The target is the Holliday junction resolvase from Nanoarchaeota.

Target sequence: MANNYKIGYYYERKVKSILEKQGYTTWRTPGSHSPIDIIALSRDGKIKLIQVKRNRKKIKLHNINYMDLYQLYNLVKYYEKSQNIDIEVWIFNENNLDIYNKNDILNIKNAISLQS

Starting minibinder sequence: MSEQSKLAVEVMFQLLDIFFPLFPDKPEFQFEVLKDVAKIFKSGPELMLKLRDRYLKANDEEKVELIDEYAEEVEKKENQ

Co-folded model of the target and the binder:
């Protein structure tokens, strides 16, 4: 229990550190039903809504939990026309960080169609 | 109104559109974010917090009035 909390917090801190070095202000979100773990704001008003995932084995966006993917897709549709709000999934695996954005989530239509 | 003030207004209302659907029951988090944004854009955090409650209950016409009210207050503080 304590180890899982510490591991999740570590990767969220790592995301925050990466973004803060790029000039973003970042916040960890509180526990909620929301799929978003971090909000980031740039000095030019761009906002990123970020889900952070950690997996020991390499996974891709379509491999994440169905409910998370469904919630992320609905969120992307809600902000689809926004030029200033993006949604990202940051997946840390053992040797790699993969970052997926709004367009990547929209393009998972086969997975969304089979589950909706 | 300055470019920084225009950006502050836009960012505030984008964050309100994030808070309402995603974090409606987390007012302390919303207030923390808005206070930090006020510091970034050197605007009045107390006004942001008061307007947040009104904005979330407002219809579309009232929201426009609140945007104008906030923009006026940001401009006033820049001229002090």
């Amino acid at each position: 229990m304590a180890n899982n909390y510490k591991i999740g917090y570590y990767y969220e801190r790592k995301v925050k550190s990466i973004l803060e070095k790029q000039g973003y202000t970042t916040w960890r979100t509180p526990g909620s039903h929301s799929p978003i773990d971090i909000i980031a704001l740039s000095r030019d008003g761009k906002i990123k809504l970020i889900q952070v995932k950690r997996n020991r084995k390499k996974i891709k966006l379509h491999n994440i939990n169905y409910m998370d993917l469904y919630q992320l897709y609905n969120l992307v549709k809600y902000y689809e026309k926004s030029q200033n709000i993006d949604i990202e999934v940051w997946i840390f695996n053992e040797n790699n960080l993969d970052i997926y954005n709004k367009n990547d989530i929209l393009n998972i239509k086969n997975a969304i169609s089979l589950q909706s | 109104m300055s470019e920084q003030s225009k950006l502050a207004v836009e960012v505030m209302f984008q964050l309100l559109d994030i808070f309402f659907p995603l974090f409606p029951d987390k007012p302390e988090f919303q207030f923390e974010v808005l206070k930090d944004v006020a510091k970034i854009f050197k605007s009045g955090p107390e006004l942001m917090l008061k307007l947040r409650d009104r904005y979330l209950k407002a219809n579309d016409e009232e929201k426009v009035e609140l945007i104008d009210e906030y923009a006026e207050e940001v401009e006033k503080k820049e001229n002090q």

All structures and effects on binding described here came from a structure prediction model, not from laboratory measurements.

Round 1 made Gln14Thr/Phe23Asn/Val33Ile in the starting design, the first parent sequence. The binder's Phe23, in the loop after helix 1, had rested on target Thr29, Pro30 and Ser34. Its Val33, on helix 2, had met target Trp27, while its Gln14, on helix 1, only grazed the surface. The variant ranked far worse. It could not be placed reliably on the target, possibly because asparagine lacks a ring to cover the target loop, though the substitutions were not tested separately.

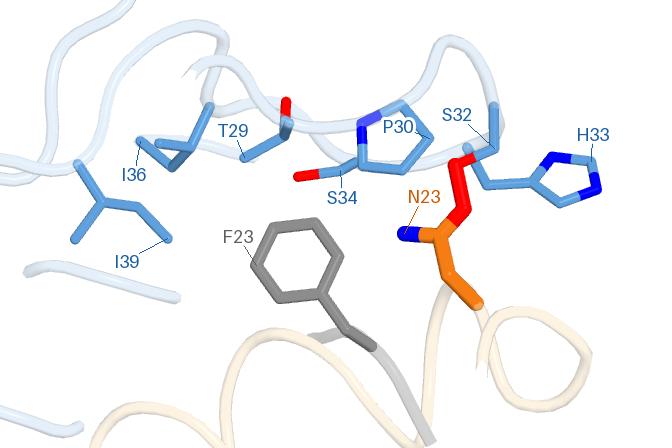
Phe23Asn is shown with the old side chain gray, the new one orange and target residues, including Thr29, Pro30 and Ser34, blue. These views use one predicted model apiece and draw its polar contacts as dashes; some don't hold up in repeat predictions, and the text doesn't count them.

Round 2 tried Val11Met/Leu15Ile on helix 1, where the valine had sat against target Leu41 and Gly45 and the leucine against target Ile47. This pair ranked far worse than the parent sequence, and no dependable complex emerged. Both replacements were hydrophobic, which suggests that length or branching mattered at one or both positions.

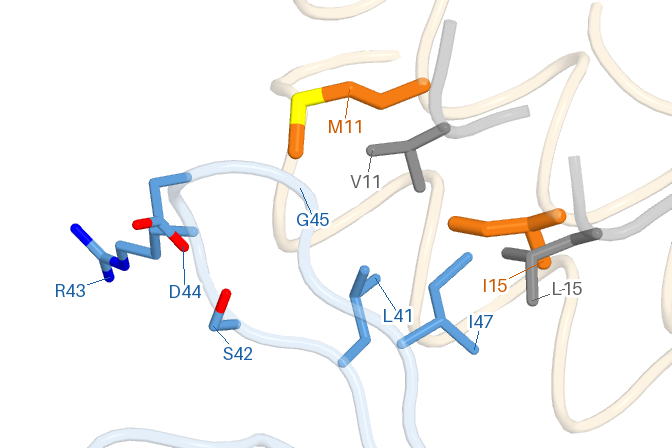
Val11Met/Leu15Ile appears beside target Leu41, Gly45 and Ile47.

Round 3 brought Phe29Asp/Glu32Arg/Phe41Met to helix 2. The binder's Phe29 had lain among target Trp27, Arg28, Thr29, Pro30 and Ile39, whereas the other two made only glancing contact. The result ranked far worse. With no trustworthy placement to inspect, the likeliest explanation was that a small charged group could not replace a ring on a largely nonpolar patch.

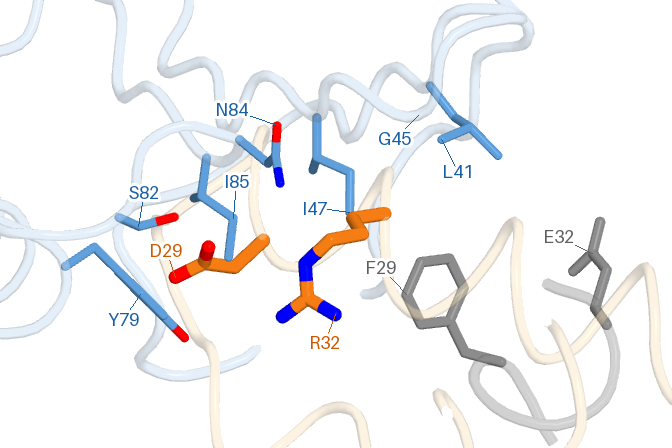
Phe29Asp/Glu32Arg is laid onto the parent's pose, with target Leu41, Ile47 and Tyr79 among the residues drawn.

Round 4 combined Leu7Met/Ile18Val/Leu22Gln along helix 1. The binder's Leu7 had touched target Asp44 and Gly45, its Ile18 target Ile47, Leu49, Tyr79 and Ile85, and its Leu22 target Leu75. The combination ranked far worse. Methionine kept the old contacts and glutamine hydrogen-bonded to target Ser34, but valine reached only target Tyr78 and Tyr79. Withdrawing from the three aliphatic target residues was a plausible cost.

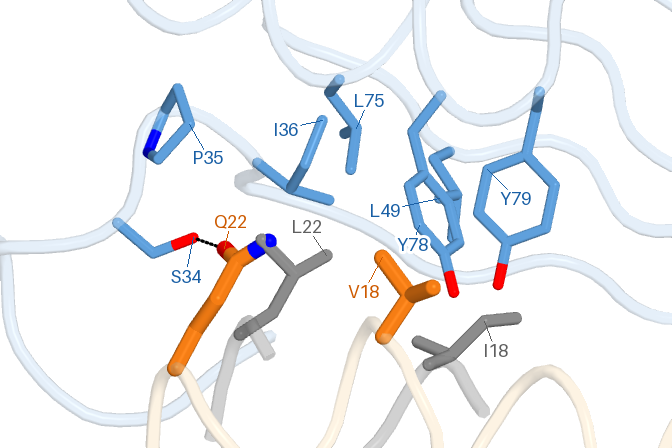
Ile18Val/Leu22Gln is shown with target Ser34, Leu49, Leu75 and Tyr79.

In round 5, Leu15Ser/Ile18Asp changed two helix 1 residues that had shared target Ile47, the second also reaching the surrounding hydrophobic cluster. The design ranked far worse and had no convincing position on the target. Burying polar groups without partners is costly, so serine and aspartate probably suited this surface poorly.

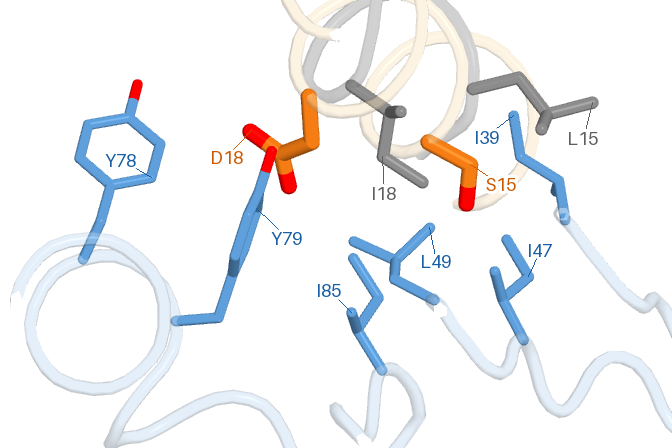
Leu15Ser/Ile18Asp is overlaid on the parent's pose near target Ile47, Leu49 and Ile85.

Round 6 tested Phe23Leu/Lys26Val/Ile40Trp. In the binder's loop, Phe23 and Lys26 had both touched target Pro30, and the lysine had hydrogen-bonded to the backbone of target Gly31. Binder Ile40, on helix 2, had met target Thr25. Together the substitutions ranked far worse. Leucine retained only target Thr29, valine lost the hydrogen bond, and tryptophan lay against target Leu41, Ser42 and Arg43. Thinner coverage of the target loop or the bulk of tryptophan could have been responsible.

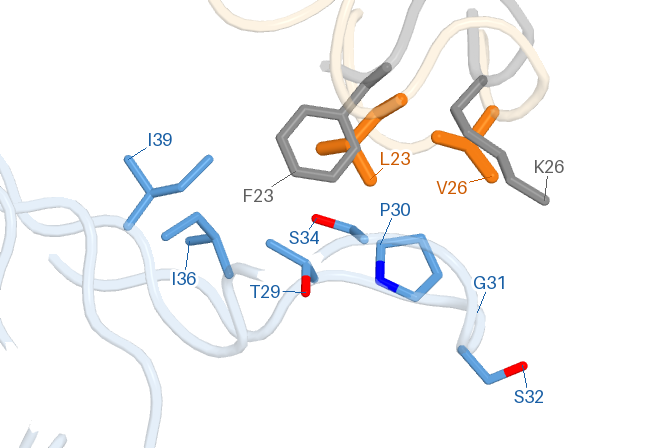
Phe23Leu/Lys26Val appears with target Thr29, Pro30, Gly31 and Ser34.

Round 7 placed Phe19Leu/Pro21Lys in helix 1, where the phenylalanine had no lasting target contact and the proline just brushed target Tyr79. The variant ranked about the same, so the parent sequence stayed. Lysine reached target Leu75 and Tyr78, binder Asp17 gained a hydrogen bond to target Tyr79, and binder Leu22 met target Ile36. These added contacts brought no net advantage.

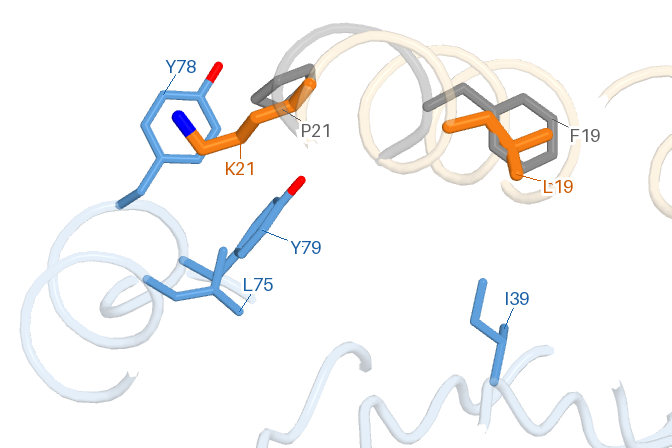
Phe19Leu/Pro21Lys is drawn with target Ile39, Leu75, Tyr78 and Tyr79.

Round 8 introduced Leu22Ile/Phe23Leu/Val37Ile. The original residues had contacted, respectively, target Leu75, the target loop around Pro30 and, from helix 2, target Trp27. This set ranked far worse, and its docking was uncertain. It shared Phe23Leu with round 6, adding to the suspicion that the position needed a flat ring, although neither round isolated that substitution.

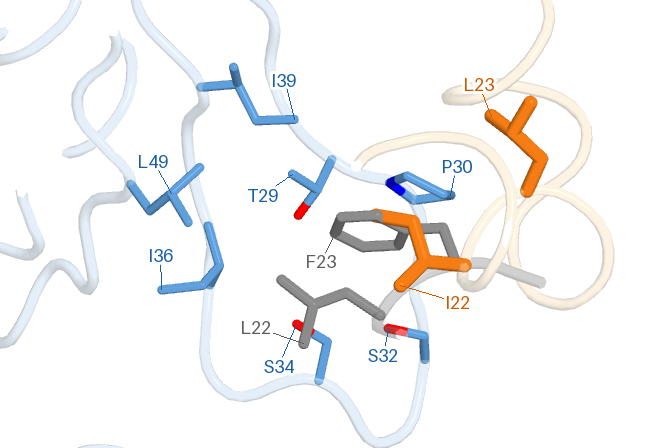
Leu22Ile/Phe23Leu is superposed on the parent's pose beside target Thr29, Pro30, Ser34 and Ile36.

Round 9 made Leu7Ile/Pro21Lys/Glu73Ile. The leucine had lain on target Asp44 and Gly45, the proline had skimmed target Tyr79, and the glutamate, on helix 4, had no regular target partner. The design ranked better and became the parent sequence. Binder Ile7 kept only target Asp44, and binder Ile73 stayed off the interface. Lysine again lay on target Leu75 and Tyr78, with the same gains at binder Asp17 and Leu22 as in round 7. Its long aliphatic stem may suit that surface, but the earlier tie meant it could not take sole credit.

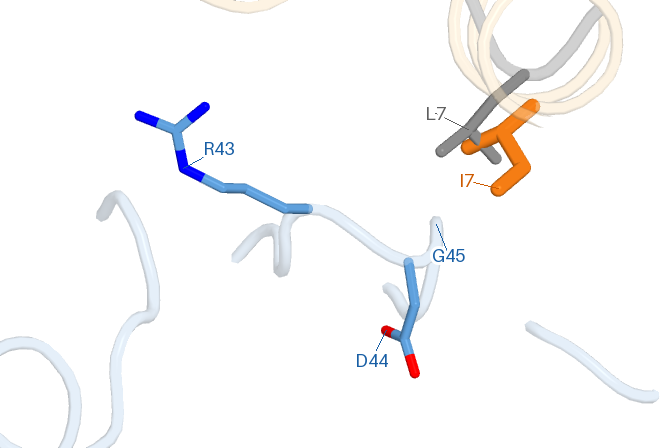
Leu7Ile is shown next to target Arg43, Asp44 and Gly45.

Round 10 added Gln14Asn/Ser43Leu. The glutamine by now rested on target Ile85, while the serine, in the loop after helix 2, made no sustained contact. Ranking better than the parent sequence, this pair was carried forward. Asparagine kept the same partner, leucine found none, and binder Ile18 regained a contact with target Ile85 lost in round 9. The shorter amide may have let helix 1 settle more closely.

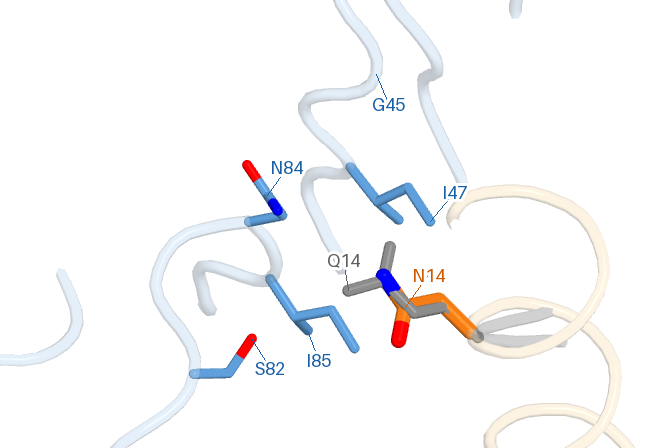
Gln14Asn appears among target Ile47, Asn84 and Ile85.

Round 11 examined Glu10Asn/Asp25Ser/Lys26Val. The glutamate, on helix 1, had hydrogen-bonded to target Asn84, and the loop aspartate had no fixed partner. The lysine had touched target Pro30 and bonded to the target Gly31 backbone. The ranking was essentially unchanged, and nothing was adopted. Both hydrogen bonds disappeared, while valine lay against target Pro30 and His33. Those bonds were apparently dispensable, or the new packing offset their loss.

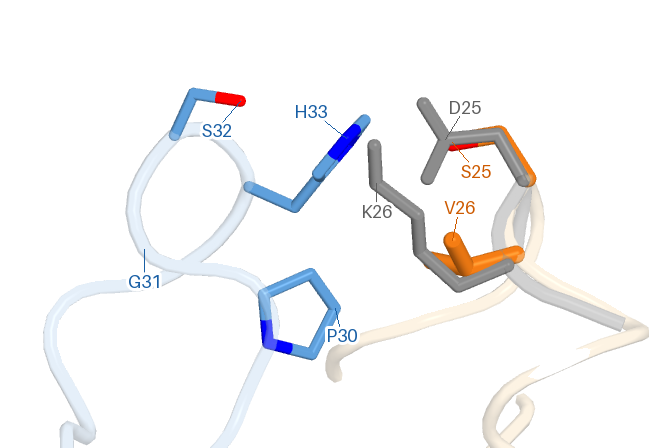
Asp25Ser/Lys26Val is drawn beside target Pro30, Gly31, Ser32 and His33.

Round 12 tried Asp17Asn/Phe29Glu/Ile40Val. The aspartate had hydrogen-bonded to target Tyr78 and Tyr79, the phenylalanine had covered target Trp27, Thr29, Pro30 and Ile39, and the isoleucine had met target Thr25 and Arg43. The variant ranked far worse. Asparagine held only target Tyr79, glutamate only target Pro30, and valine nothing consistently. As in round 3, an acid had replaced binder Phe29, making the missing ring the leading suspect.

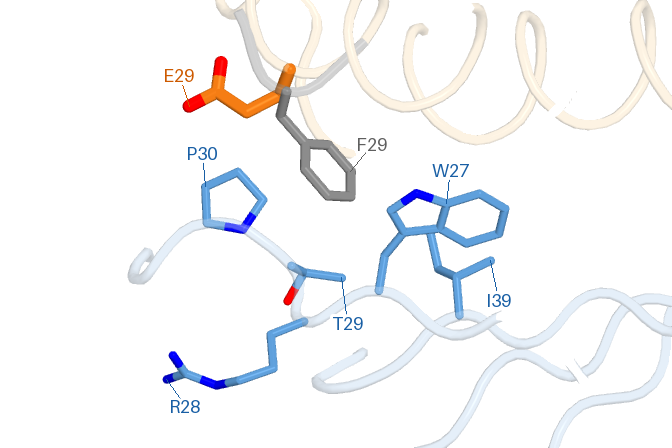
Phe29Glu is shown with target Trp27, Thr29, Pro30 and Ile39.

In round 13 the substitutions were Val11Thr/Ile18Trp/Lys26Ala. The valine had contacted target Leu41 and Gly45, the isoleucine target Ile47, Leu49 and Ile85, and the lysine target Pro30 and Gly31. Against the parent sequence, this ranked far worse. Threonine bonded to target Asn84, alanine scarcely reached the target, and tryptophan spread across target Ile39, Leu49, Leu75 and Tyr79. Binder Asp17 and Lys21 both lost contacts with the target helix, suggesting that the large ring displaced its neighbors.

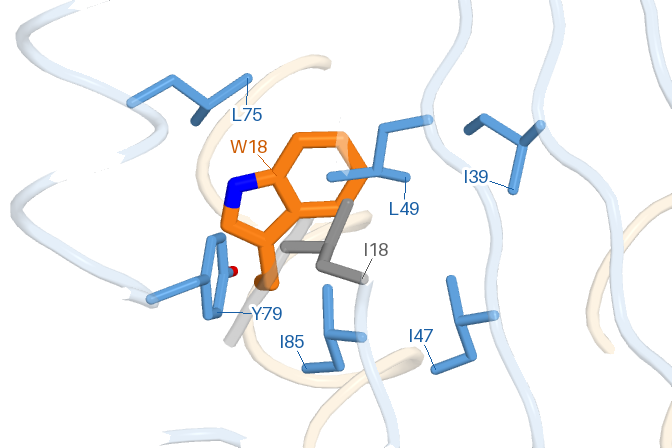
Ile18Trp appears amid target Ile39, Ile47, Leu49, Leu75 and Tyr79.

Round 14 applied Ile18Gly/Phe23Thr to residues that had covered the target's Ile47 cluster and Pro30 loop, respectively. It ranked far worse. Glycine offered only a backbone hydrogen bond to target Tyr79, and threonine hardly reached target Ser34. Both patches were probably left underfilled, and glycine may also have loosened helix 1.

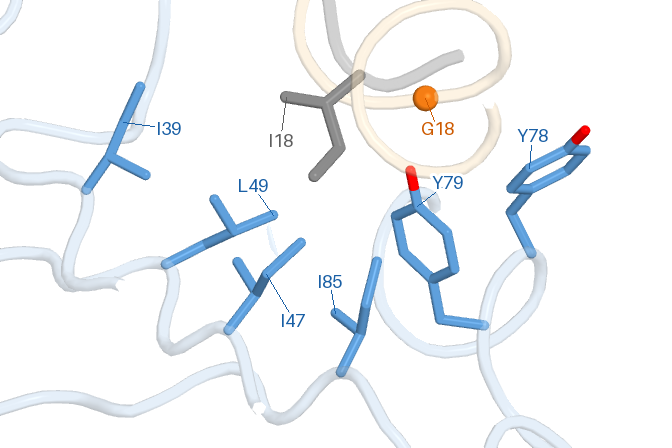
Ile18Gly is drawn with target Ile47, Leu49, Tyr79 and Ile85.

Round 15 made Gly44Asp/Met48Val/Leu56Lys, the first in a binder loop and the others on helix 3. None of the old residues had persistent contact with the target. The variant ranked better and replaced the parent sequence. The new residues also stayed off the interface, so contacts did not explain the gain. An effect on the binder's own fold or surface charge was possible.

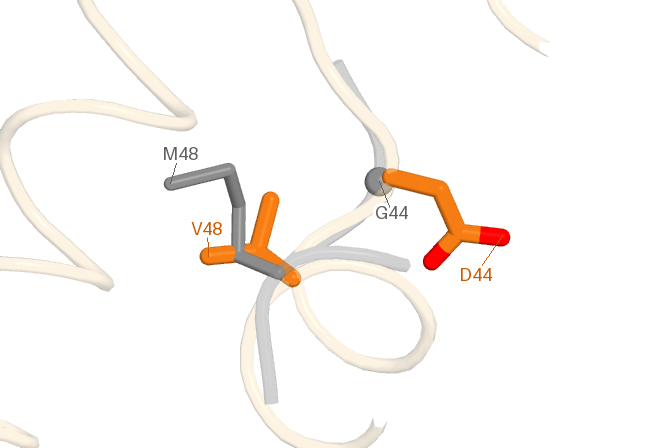
Gly44Asp/Met48Val is shown with no target residue near enough to draw.

Round 16 put Ile18Met/Lys21Phe/Leu22Tyr into helix 1. The isoleucine had occupied the target's Ile47 cluster, the lysine had lain along target Leu75, Tyr78 and Tyr79, and the leucine had touched target Ile36 and Leu75. This design ranked worse. Methionine kept target Leu49 but traded target Ile47 and Ile85 for Ile36 and Ile39. Phenylalanine retained only target Tyr78, tyrosine added target Pro35, and binder Asp17 lost its bond to target Tyr79. The reshaped helix face seemed to fit less well despite remaining hydrophobic.

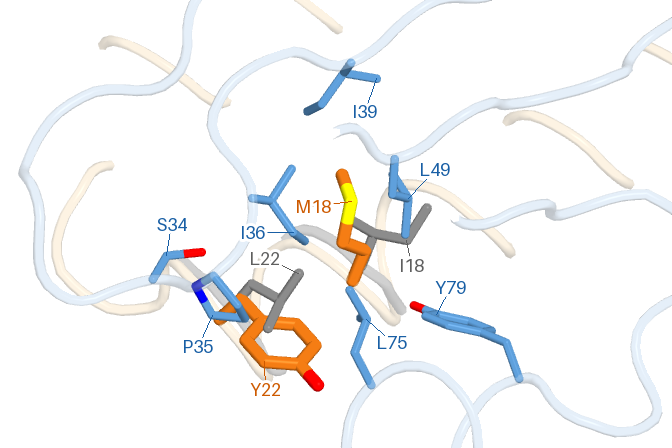
Ile18Met/Leu22Tyr appears near target Pro35, Ile36, Ile39 and Leu49.

Round 17 tested Phe23His/Val37Ala/Phe41Val. The binder's Phe23 had rested on target Thr29, Pro30 and Ser34, its Val37 on target Trp27, and its Phe41 only lightly on target Leu41 and Arg43. The variant ranked about level with the parent sequence and was not kept. Histidine preserved the packing on target Thr29 and Pro30 and hydrogen-bonded to target Ser34, consistent with a flat ring being what that site needed. Alanine and valine made little or no contact, at no evident net cost.

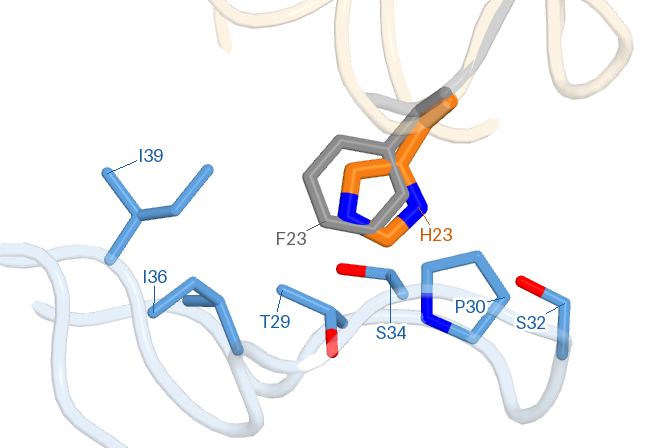
Phe23His is shown against target Thr29, Pro30 and Ser34.

Round 18 introduced Leu22Asp/Glu32Asp. The leucine had contacted target Ile36 and Leu75, and the helix 2 glutamate had grazed target Trp27. The pair ranked about the same, leaving the parent sequence in place. Binder Asp22 kept target Ile36 and hydrogen-bonded to target Ser34, while binder Asp32 had no stable partner. Position 22 probably lay at the rim of the hydrophobic patch, where a polar contact could stand in for a nonpolar one.

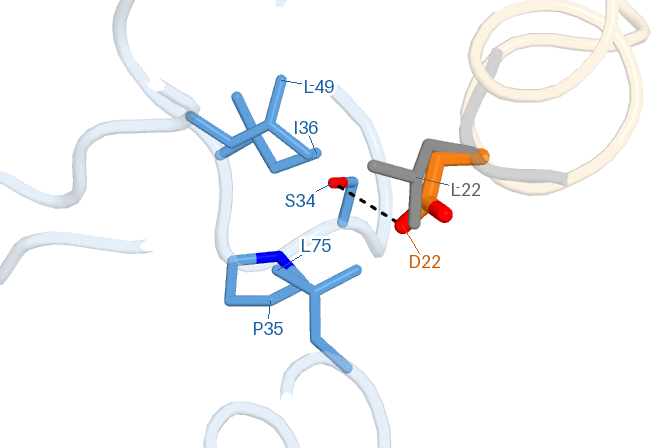
Leu22Asp is drawn with target Ser34, Ile36 and Leu75.

The best design overall came from round 15 and ranked far better than the start, with a confidently predicted interface. It carried Leu7Ile/Pro21Lys/Glu73Ile, Gln14Asn/Ser43Leu and Gly44Asp/Met48Val/Leu56Lys.

Final sequence: MSEQSKIAVEVMFNLLDIFFKLFPDKPEFQFEVLKDVAKIFKLDPELVLKLRDRYKKANDEEKVELIDEYAEIVEKKENQ

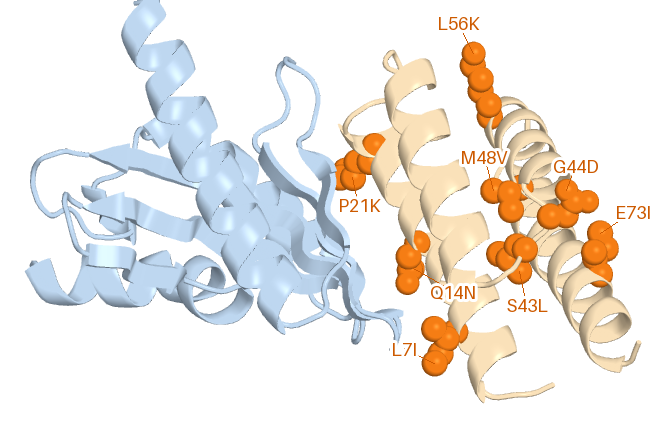
The whole final complex is shown with the target pale blue, the binder pale orange and side chains that differ from the start as orange spheres.

The predictions favored a binder that covered two target surfaces, although every preference was inferred from grouped substitutions. On the first, binder Val11, Leu15 and Ile18 supplied closely fitting aliphatic side chains to target Leu41, Ile47, Leu49 and Ile85. Every variant that replaced binder Ile18 ranked worse or far worse, whether the new residue was smaller, larger, more flexible or charged. Alongside, the best design used binder Asp17 to hydrogen-bond to target Tyr78 and Tyr79, and binder Lys21 to lie along the same helix.

On the second surface, from target Trp27 to Ser34, the predictions favored rings: phenylalanine at binder position 29, and phenylalanine or histidine at 23. Binder Val33, Asp36 and Val37 surrounded target Trp27, with the aspartate providing a hydrogen bond, and binder Ile40 met target Thr25. There was more latitude at binder positions 10, 22, 25, 26, 32, 37 and 41, each of which changed in at least one variant that held its rank. For predicted binding, the things to avoid were acids at binder positions 18 and 29, a nonaromatic residue at 23, and reshaping the side chains at 11, 15 and 18, even with seemingly conservative replacements.